# Minibinder substitutions against a bacterial 5-formyltetrahydrofolate cyclo-ligase

The target was a bacterial 5-formyltetrahydrofolate cyclo-ligase.

Target sequence: MEDKKTIRQQMKARLQQLTDEQKQAYDKEIARNLYALPLWQNATTIGITISRGIEVNTKPIIEKAWQAGKAVAVPKCDPVTKTMRFREICSFSQLESVYFDLWEPIAAVTREVAADDIDVMIVPGICFSRNGYRIGYGGGYYDRYLQHFSQTTISLAYTFQVIDDIPSEPHDIPVQQIITNDEVIVCDE

Starting binder sequence: MMEYAYDELEGDPNEEVADRLFVIHYLIMKAMKKKGFSPEKRAEVRKKLEELMKEIMKEVKEAQQ

Structure prediction before any mutation:
Amino acid sequence: MEDKKTIRQQMKARLQQLTDEQKQAYDKEIARNLYALPLWQNATTIGITISRGIEVNTKPIIEKAWQAGKAVAVPKCDPVTKTMRFREICSFSQLESVYFDLWEPIAAVTREVAADDIDVMIVPGICFSRNGYRIGYGGGYYDRYLQHFSQTTISLAYTFQVIDDIPSEPHDIPVQQIITNDEVIVCDE
Amino acid sequence: MMEYAYDELEGDPNEEVADRLFVIHYLIMKAMKKKGFSPEKRAEVRKKLEELMKEIMKEVKEAQQ
């Protein structure tokens, strides 16, 4: 069995092989597939990350949500307590840089959004299985948060990020759907 | 988000040293902001701390082999 570290390293190398043109085309198709779903169309509040680097680009999705009148909640982490809380942003100007060019909401000018008020959570990962399990980027923040999240969960992925064999633990929480550039995967959970 | 910061260190995401470094970094930046350091000075210090954290993690990984 490949460990998570090896799988993560191999997938990062693959992601780095995308040309800007390929990435742009795949990002557009993922977004189109997302916008066609009733779970997106009916959501009043979404939870989503501010993407970086070779990740599926979330900025157009955030802008689309605002244009549609949806609230957008993004995570803020506390490394002392290892907790993650979501805060609503109405503008990218409400973000501040923290570690390694990561962006988080500025607490003084944003409000916290409770888990029960987020209709759809878009959960990041580097690899996914068709039954919804993920290998994350590290730290386990989403794994801890999802223990107490009961609404709809989805992930965005390039098709090649979906792999057959992901090491999982008994308490791992799978996402309900994975939206790729080629298809929407409904996970059997 | 913080999980990406673990990825930037290219180490075991749950390793105790990495956890401690993120706490120290967080507390330093919070203290500087509270003391009124300019955004430009805070960004400078943040970059230096990030590079030091990467170097420390490389040393930790080498020592574990």
């Amino acid at each position: 069995m490949e460990d998570k570290k090896t799988i993560r390293q191999q997938m990062k190398a693959r992601l780095q092989q995308l040309t800007d043109e390929q990435k742009q085309a795949y990002d557009k198709e993922i977004a189109r597939n997302l916008y066609a779903l009733p779970l997106w169309q009916n959501a009043t509040t979404i939870g989503i990350t501010i993407s970086r680097g070779i990740e599926v680009n979330t900025k157009p999705i955030i802008e689309k949500a605002w244009q549609a009148g949806k609230a957008v909640a993004v995570p803020k982490c506390d490394p002392v307590t290892k907790t993650m809380r979501f805060r609503e942003i109405c503008s990218f100007s409400q973000l501040e840089s923290v570690y390694f060019d990561l962006w988080e909401p500025i607490a003084a000018v944003t409000r916290e959004v409770a888990a029960d008020d987020i209709d759809v959570m878009i959960v990041p990962g580097i690899c996914f299985s068709r039954n919804g399990y993920r290998i994350g980027y590290g730290g386990g923040y989403y794994d801890r948060y999802l223990q107490h999240f009961s609404q709809t969960t989805i992930s965005l992925a390039y098709t090649f990020q979906v792999i057959d064999d992901i090491p999982s633990e008994p308490h791992d929480i799978p996402v309900q759907q994975i939206i790729t550039n080629d298809e929407v995967i409904v996970c059997d959970e | 988000m913080m999980e990406y910061a673990y990825d930037e260190l290219e180490g075991d995401p749950n390793e105790e040293v990495a956890d401690r470094l993120f706490v120290i970094h967080y507390l330093i930046m919070k203290a500087m902001k509270k003391k009124g350091f300019s955004p430009e000075k805070r960004a400078e210090v943040r970059k230096k701390l990030e590079e030091l954290m990467k170097e420390i993690m490389k040393e930790v990984k080498e020592a574990q082999q």

All structures and binding effects described here were computed, and none was measured.

1. D7V, in the binder's first helix, left predicted affinity about unchanged. The aspartate had formed a salt bridge with target K12 and rested against target Y137. Valine still touched both but could not pair with the charge, and binder Y4 lost its hydrogen bonds to target T49 and E55. These polar interactions apparently added little net benefit, and the starting design remained the parent.

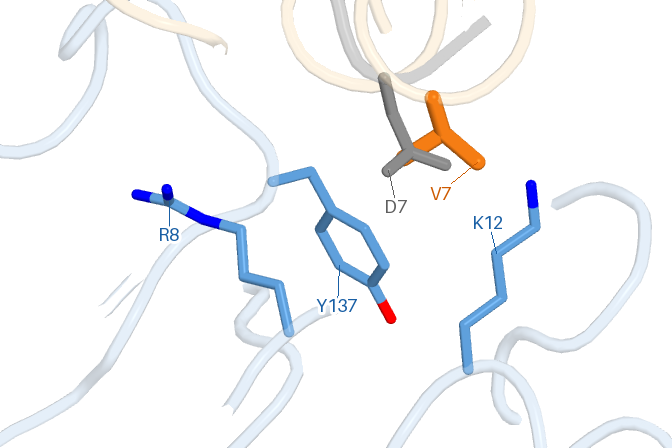
D7V beside target R8, K12 and Y137, with the old side chain in gray, the new one in orange and target residues in blue. Throughout, dashed lines are the polar contacts of just the one model drawn; the text goes by what most predictions agree on, which may be fewer bonds.

2. Y4H, also in the first helix, was computed to be neutral and was not kept. Tyrosine had lain against target R52, E55, L102 and Y137, with hydrogen bonds to T49 and E55. Histidine preserved that packing and the bond to E55, so a smaller polar ring seemed an adequate replacement.

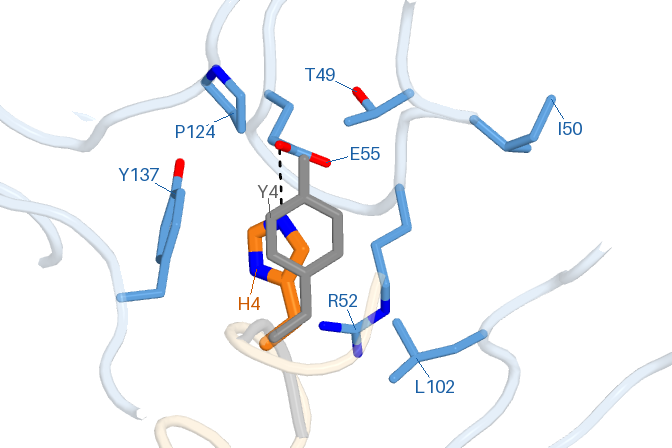
Y4H among target T49, R52, E55, L102 and Y137.

3. Removing the same side chain with Y4G made no appreciable difference to predicted affinity. The ring's contacts disappeared, while the glycine backbone hydrogen-bonded to target R52 and binder E3 gained a bond to the backbone of target G140. These bonds may have compensated, or the tyrosine may have contributed less than its many neighbors suggested. The parent kept Y4.

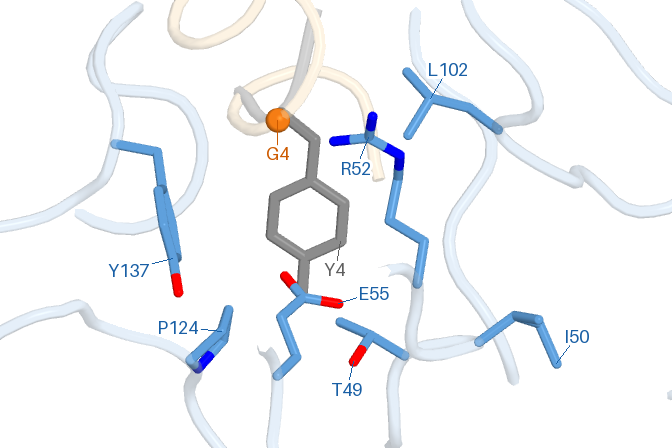
Y4G with target T49, R52, E55, L102 and Y137 around it.

4. Predicted affinity held steady with Y26A, in the second helix. Tyrosine had covered P79 and V80 on a target loop, whereas alanine reached only P79. The salt bridge from binder K33 to target E96 also went, as did the contact of binder R46 with target S97. Tyrosine appeared to offer little over a methyl group here, and the parent was unchanged.

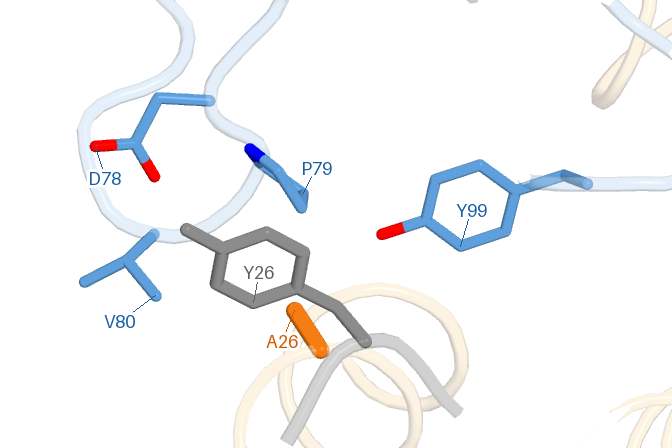
Y26A facing target D78, P79, V80 and Y99.

5. K54R, in the third helix, was computed to be neither favorable nor unfavorable. Arginine leaned on target F100 as lysine had, and binder M53 also came into contact with that ring. One long, positively charged side chain probably served as well as the other, and the substitution was not carried forward.

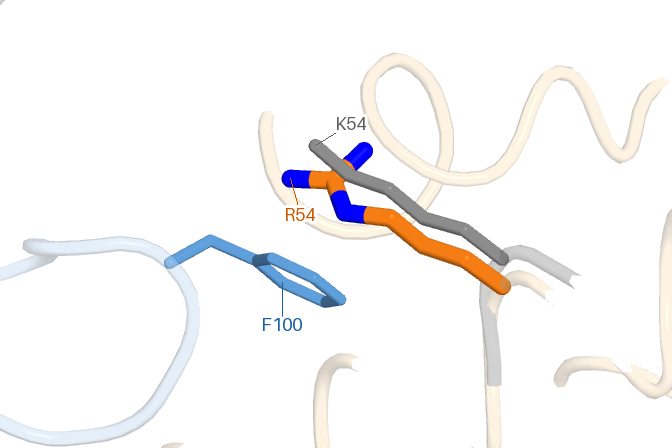
K54R next to target F100.

6. Together, D19W and V23I in the second helix gave a far lower predicted affinity. In the parent, D19 formed a salt bridge with target K82, and V23 sat against target P79 and V80. The variant could not be placed reliably on the target, so its contacts offered no explanation. Extra bulk may have crowded this stretch of the target, but neither substitution could be blamed alone, and both were dropped.

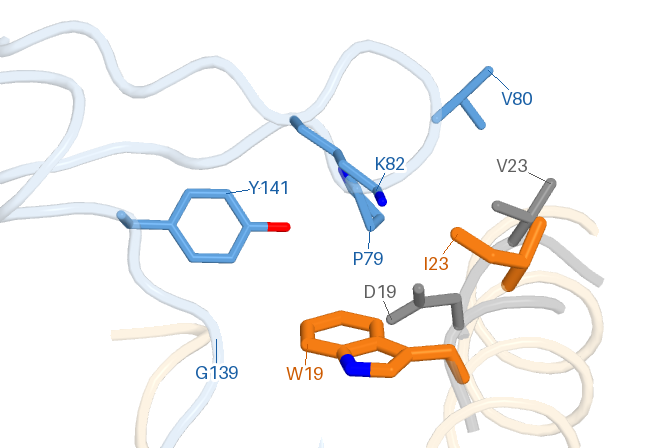
D19W and V23I with target P79, V80, K82, G139 and Y141.

7. With Y4D, predicted affinity stayed near that of the parent, which was retained. Aspartate gave up most of the tyrosine's contacts, still touched target L102, and brought a negative charge close to target E55. That even this was tolerated suggested, along with the histidine and glycine variants, that position 4 placed few demands on its side chain.

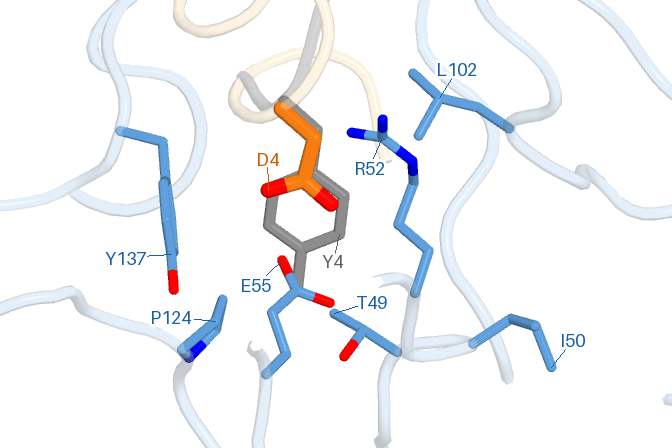
Y4D near target R52, E55, L102 and Y137.

8. D19G had essentially no effect on predicted affinity and was set aside. Glycine lost the salt bridge to target K82 and made no lasting contact of its own, while binder M2 gained one with target P79. The bridge therefore looked dispensable, and its loss alone was unlikely to explain variant 6.

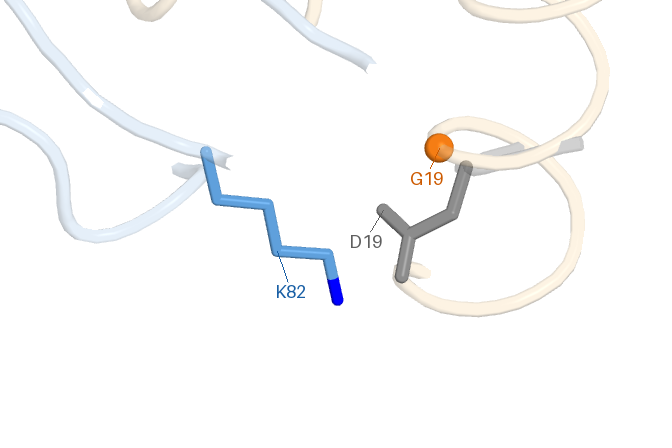
D19G opposite target K82.

9. P13A, in the loop after the first helix, was computed to be favorable. Proline had rested on target G138, whereas alanine only grazed target K5. The neighboring binder D12 now lay against K5 and formed a salt bridge with target R8, although the binder lost the K33 bridge to target E96 and the R46 bond to the backbone of target V98. Releasing proline's backbone constraint may have let the acidic loop settle against this basic target helix. The variant became the parent.

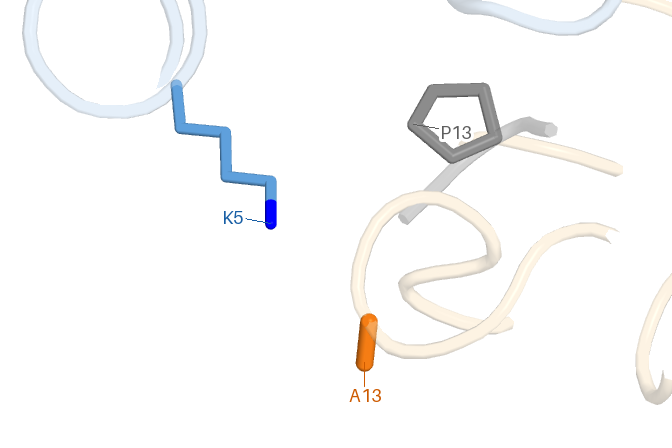
P13A near target K5, with the old binder laid onto the new pose.

10. Predicted affinity was lower when D19T and F22Y were combined in the second helix. Threonine replaced the salt bridge to target K82 with a glancing contact. Phenylalanine had packed against target Y99 and F100, but tyrosine only brushed them and P79. Binder Y6 also left target G139, while binder E3 bonded to the backbone of target G140 and binder K33 again paired with target E96. Since D19 had tolerated glycine, looser aromatic packing was a plausible cause, though F22Y was never tested alone. Neither substitution was kept.

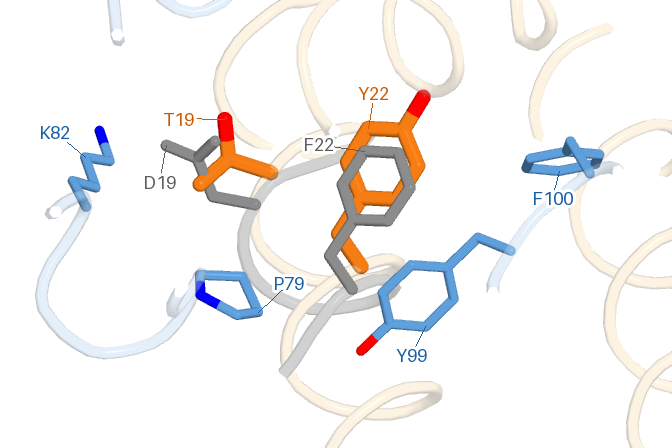
D19T and F22Y alongside target P79, K82, Y99 and F100.

11. Pairing M2I in the first helix with Y26F in the second gave a higher predicted affinity. Isoleucine kept methionine's contacts with target C77, Y99 and Y141 and added P79, while phenylalanine covered target P79 and V80 as tyrosine had. Relative to the parent, binder M1 gained contact with target M84, and binder R46 recovered its bond to the backbone of target V98. Both substitutions plausibly suited the nonpolar surface around P79, but this variant could not separate their contributions. Both were carried forward.

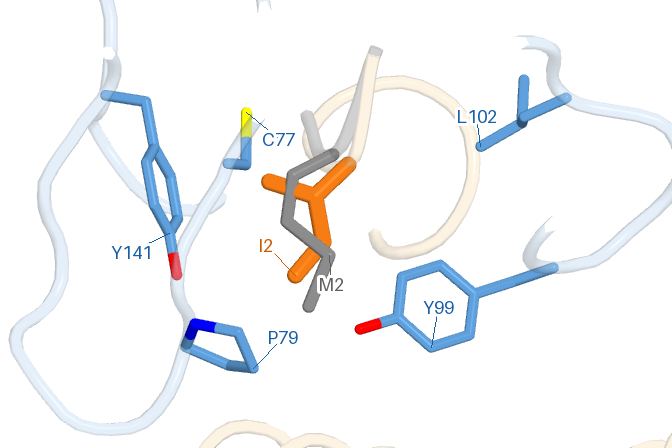
M2I among target C77, P79, Y99, L102 and Y141.

12. The combination of L9Q in the first helix and E50N in the third was computed to be strongly unfavorable. Both original residues had touched target F100, and E50 had also hydrogen-bonded to its backbone. No dependable binding arrangement emerged for the variant. Making the leucine polar while removing the glutamate's charge may have undermined the hold on F100, although either substitution could have been responsible. The parent stood.

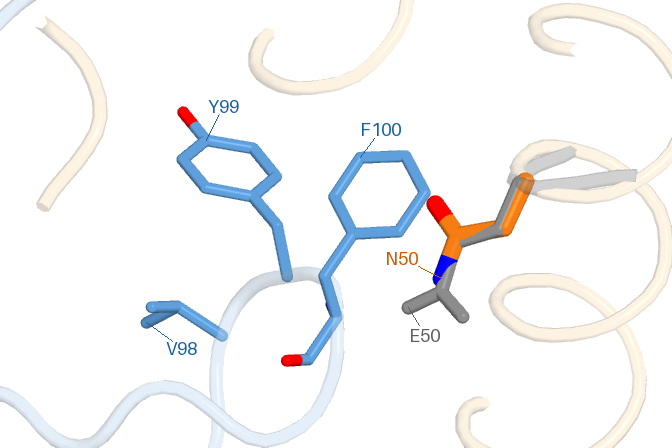
E50N beside target V98, Y99 and F100, with the variant laid onto the parent's pose.

13. Predicted affinity was higher with E50D, which entered the parent. The shorter acid kept glutamate's packing and backbone hydrogen bond at target F100 and also reached target Y99. Binder R46 gained packing and a backbone hydrogen bond at target S97, and binder L27 met target V80. Making the same bond with a shorter side chain probably drew the third helix closer to the target.

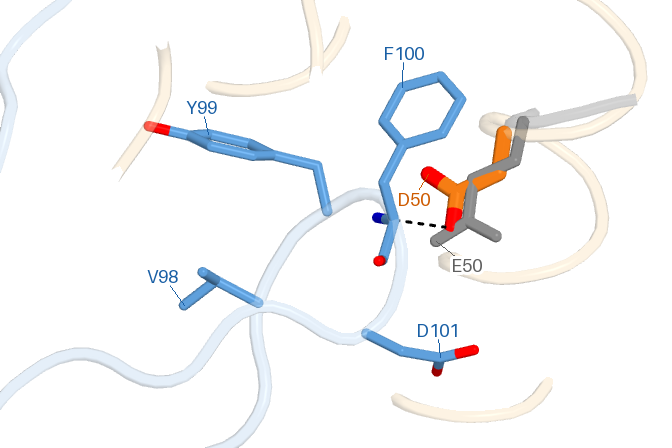
E50D with target V98, Y99, F100 and D101.

14. R46P, in the third helix, was computed to be unfavorable and was discarded. Arginine had stretched along target S97, V98 and Y99, hydrogen-bonding to the side chain and backbone of S97. Proline made only faint contact with V98, and binder L27 lost touch with target V80. The cost could have come from the missing arginine contacts, from proline's tendency to distort a helix, or from both.

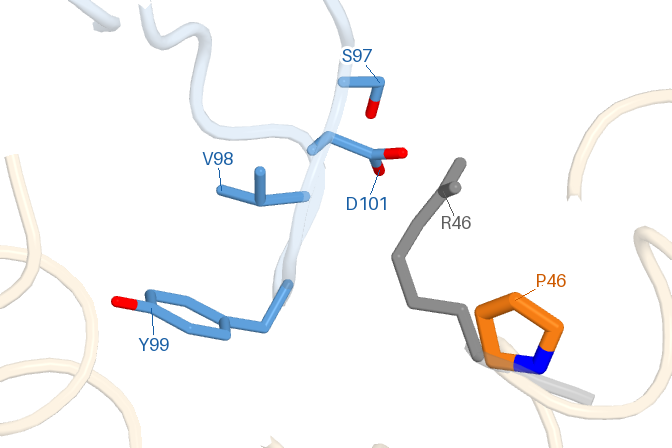
R46P across from target S97, V98, Y99 and D101.

15. The loop substitution G11A produced a higher predicted affinity and became part of the parent. Neither glycine nor alanine made a persistent target contact, so the effect appeared indirect. In the first helix, Y4 gained contact with target P124, Y6 with target Y141, and D7 formed a salt bridge with target R52. Hydrogen bonds were lost between binder Y4 and target E55, and between the backbones of binder D7 and target Y137. Alanine allows fewer backbone conformations than glycine and may have steadied the adjoining helix.

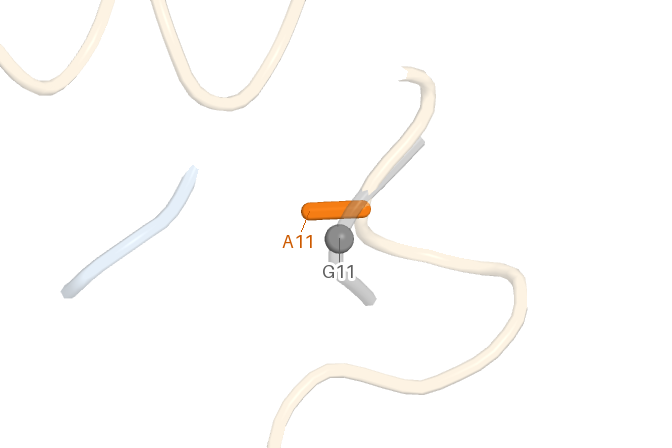
G11A in the binder loop, with no target residue close enough to be drawn.

16. Predicted affinity was far lower for E3Y, in the first helix. Glutamate had hydrogen-bonded to the backbone of target Y141 and Y142 while lying against G138 and Y141. Tyrosine instead met target P124 and Y137. Binder Y4 lost its contact with P124 and its backbone bond to target R52, and binder Y6 parted from target Y141. A carboxylate suits the exposed backbone NH groups at the start of a helix, so E3 probably provided an anchor that a bulky ring could not. The parent kept it.

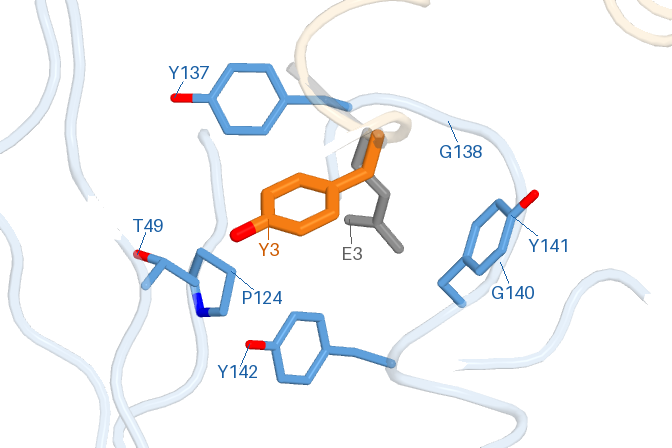
E3Y among target P124, Y137, G138, Y141 and Y142.

17. F26Y, which restored the starting residue, was computed to be unfavorable and was not adopted. Phenylalanine had by now been touching target D78 as well as P79 and V80, and tyrosine lost D78. Binder D7 lost its bridge to target R52 and binder D12 its packing against target R8, while the hydrogen bonds lost in variant 15 returned. The hydroxyl may have carried a cost that offset the ring's packing, which would also fit alanine matching tyrosine earlier. This suggested that Y26F had contributed in variant 11, while leaving the role of M2I open.

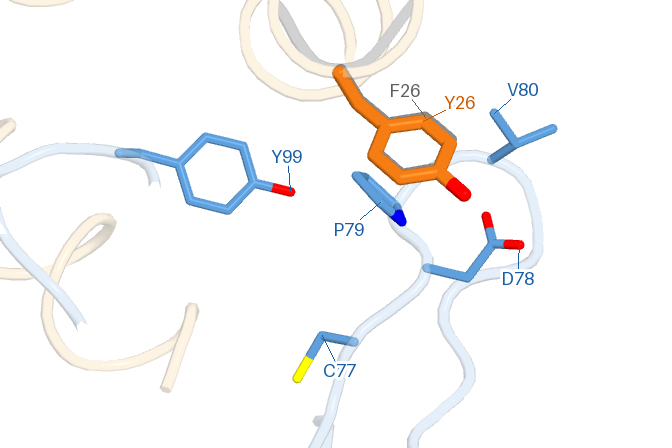
F26Y against target C77, D78, P79, V80 and Y99.

The best design was variant 15, which carried M2I, G11A, P13A, Y26F and E50D. Its predicted affinity was far higher than that of the starting design, and its interface was modelled with confidence.

Final binder sequence: MIEYAYDELEADANEEVADRLFVIHFLIMKAMKKKGFSPEKRAEVRKKLDELMKEIMKEVKEAQQ

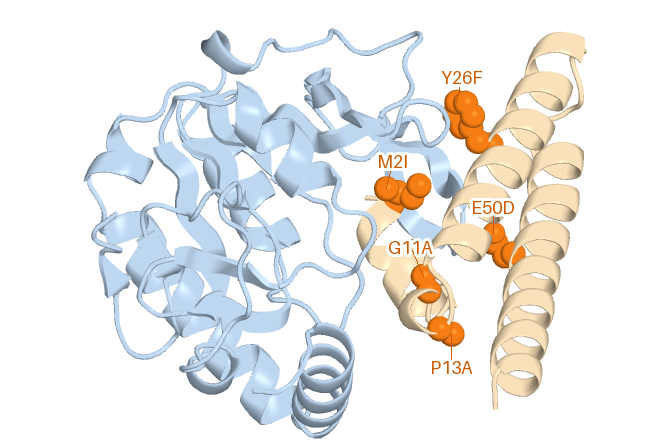
The whole final complex, with the target in pale blue, the binder in pale orange and the side chains that differ from the start as orange spheres.

Overall, the predictions favored a binder that met the target's backbone with polar side chains and covered its exposed loops with nonpolar ones. The best-supported polar choices were glutamate at binder position 3 for target Y141 and Y142, aspartate at 50 for target F100, and arginine at 46 along target S97 to Y99, although arginine was compared only with proline. The target loop at P79 and V80 favored phenylalanine over tyrosine at binder position 26. Binder I2 and V23 also lay against that loop, and binder L9 and F22 against target F100, but the case for hydrophobic residues at these positions rested on paired substitutions. In the binder's own loop, alanine was favored at 11 and 13 despite little direct contact.

Binder positions 4, 7, 19 and 54 tolerated the single substitutions tried in the starting design, and the salt bridges to target K12 and K82 appeared optional. The predictions argued against tyrosine at binder position 3 or 26, proline at 46, and the pairs D19W with V23I, D19T with F22Y, and L9Q with E50N.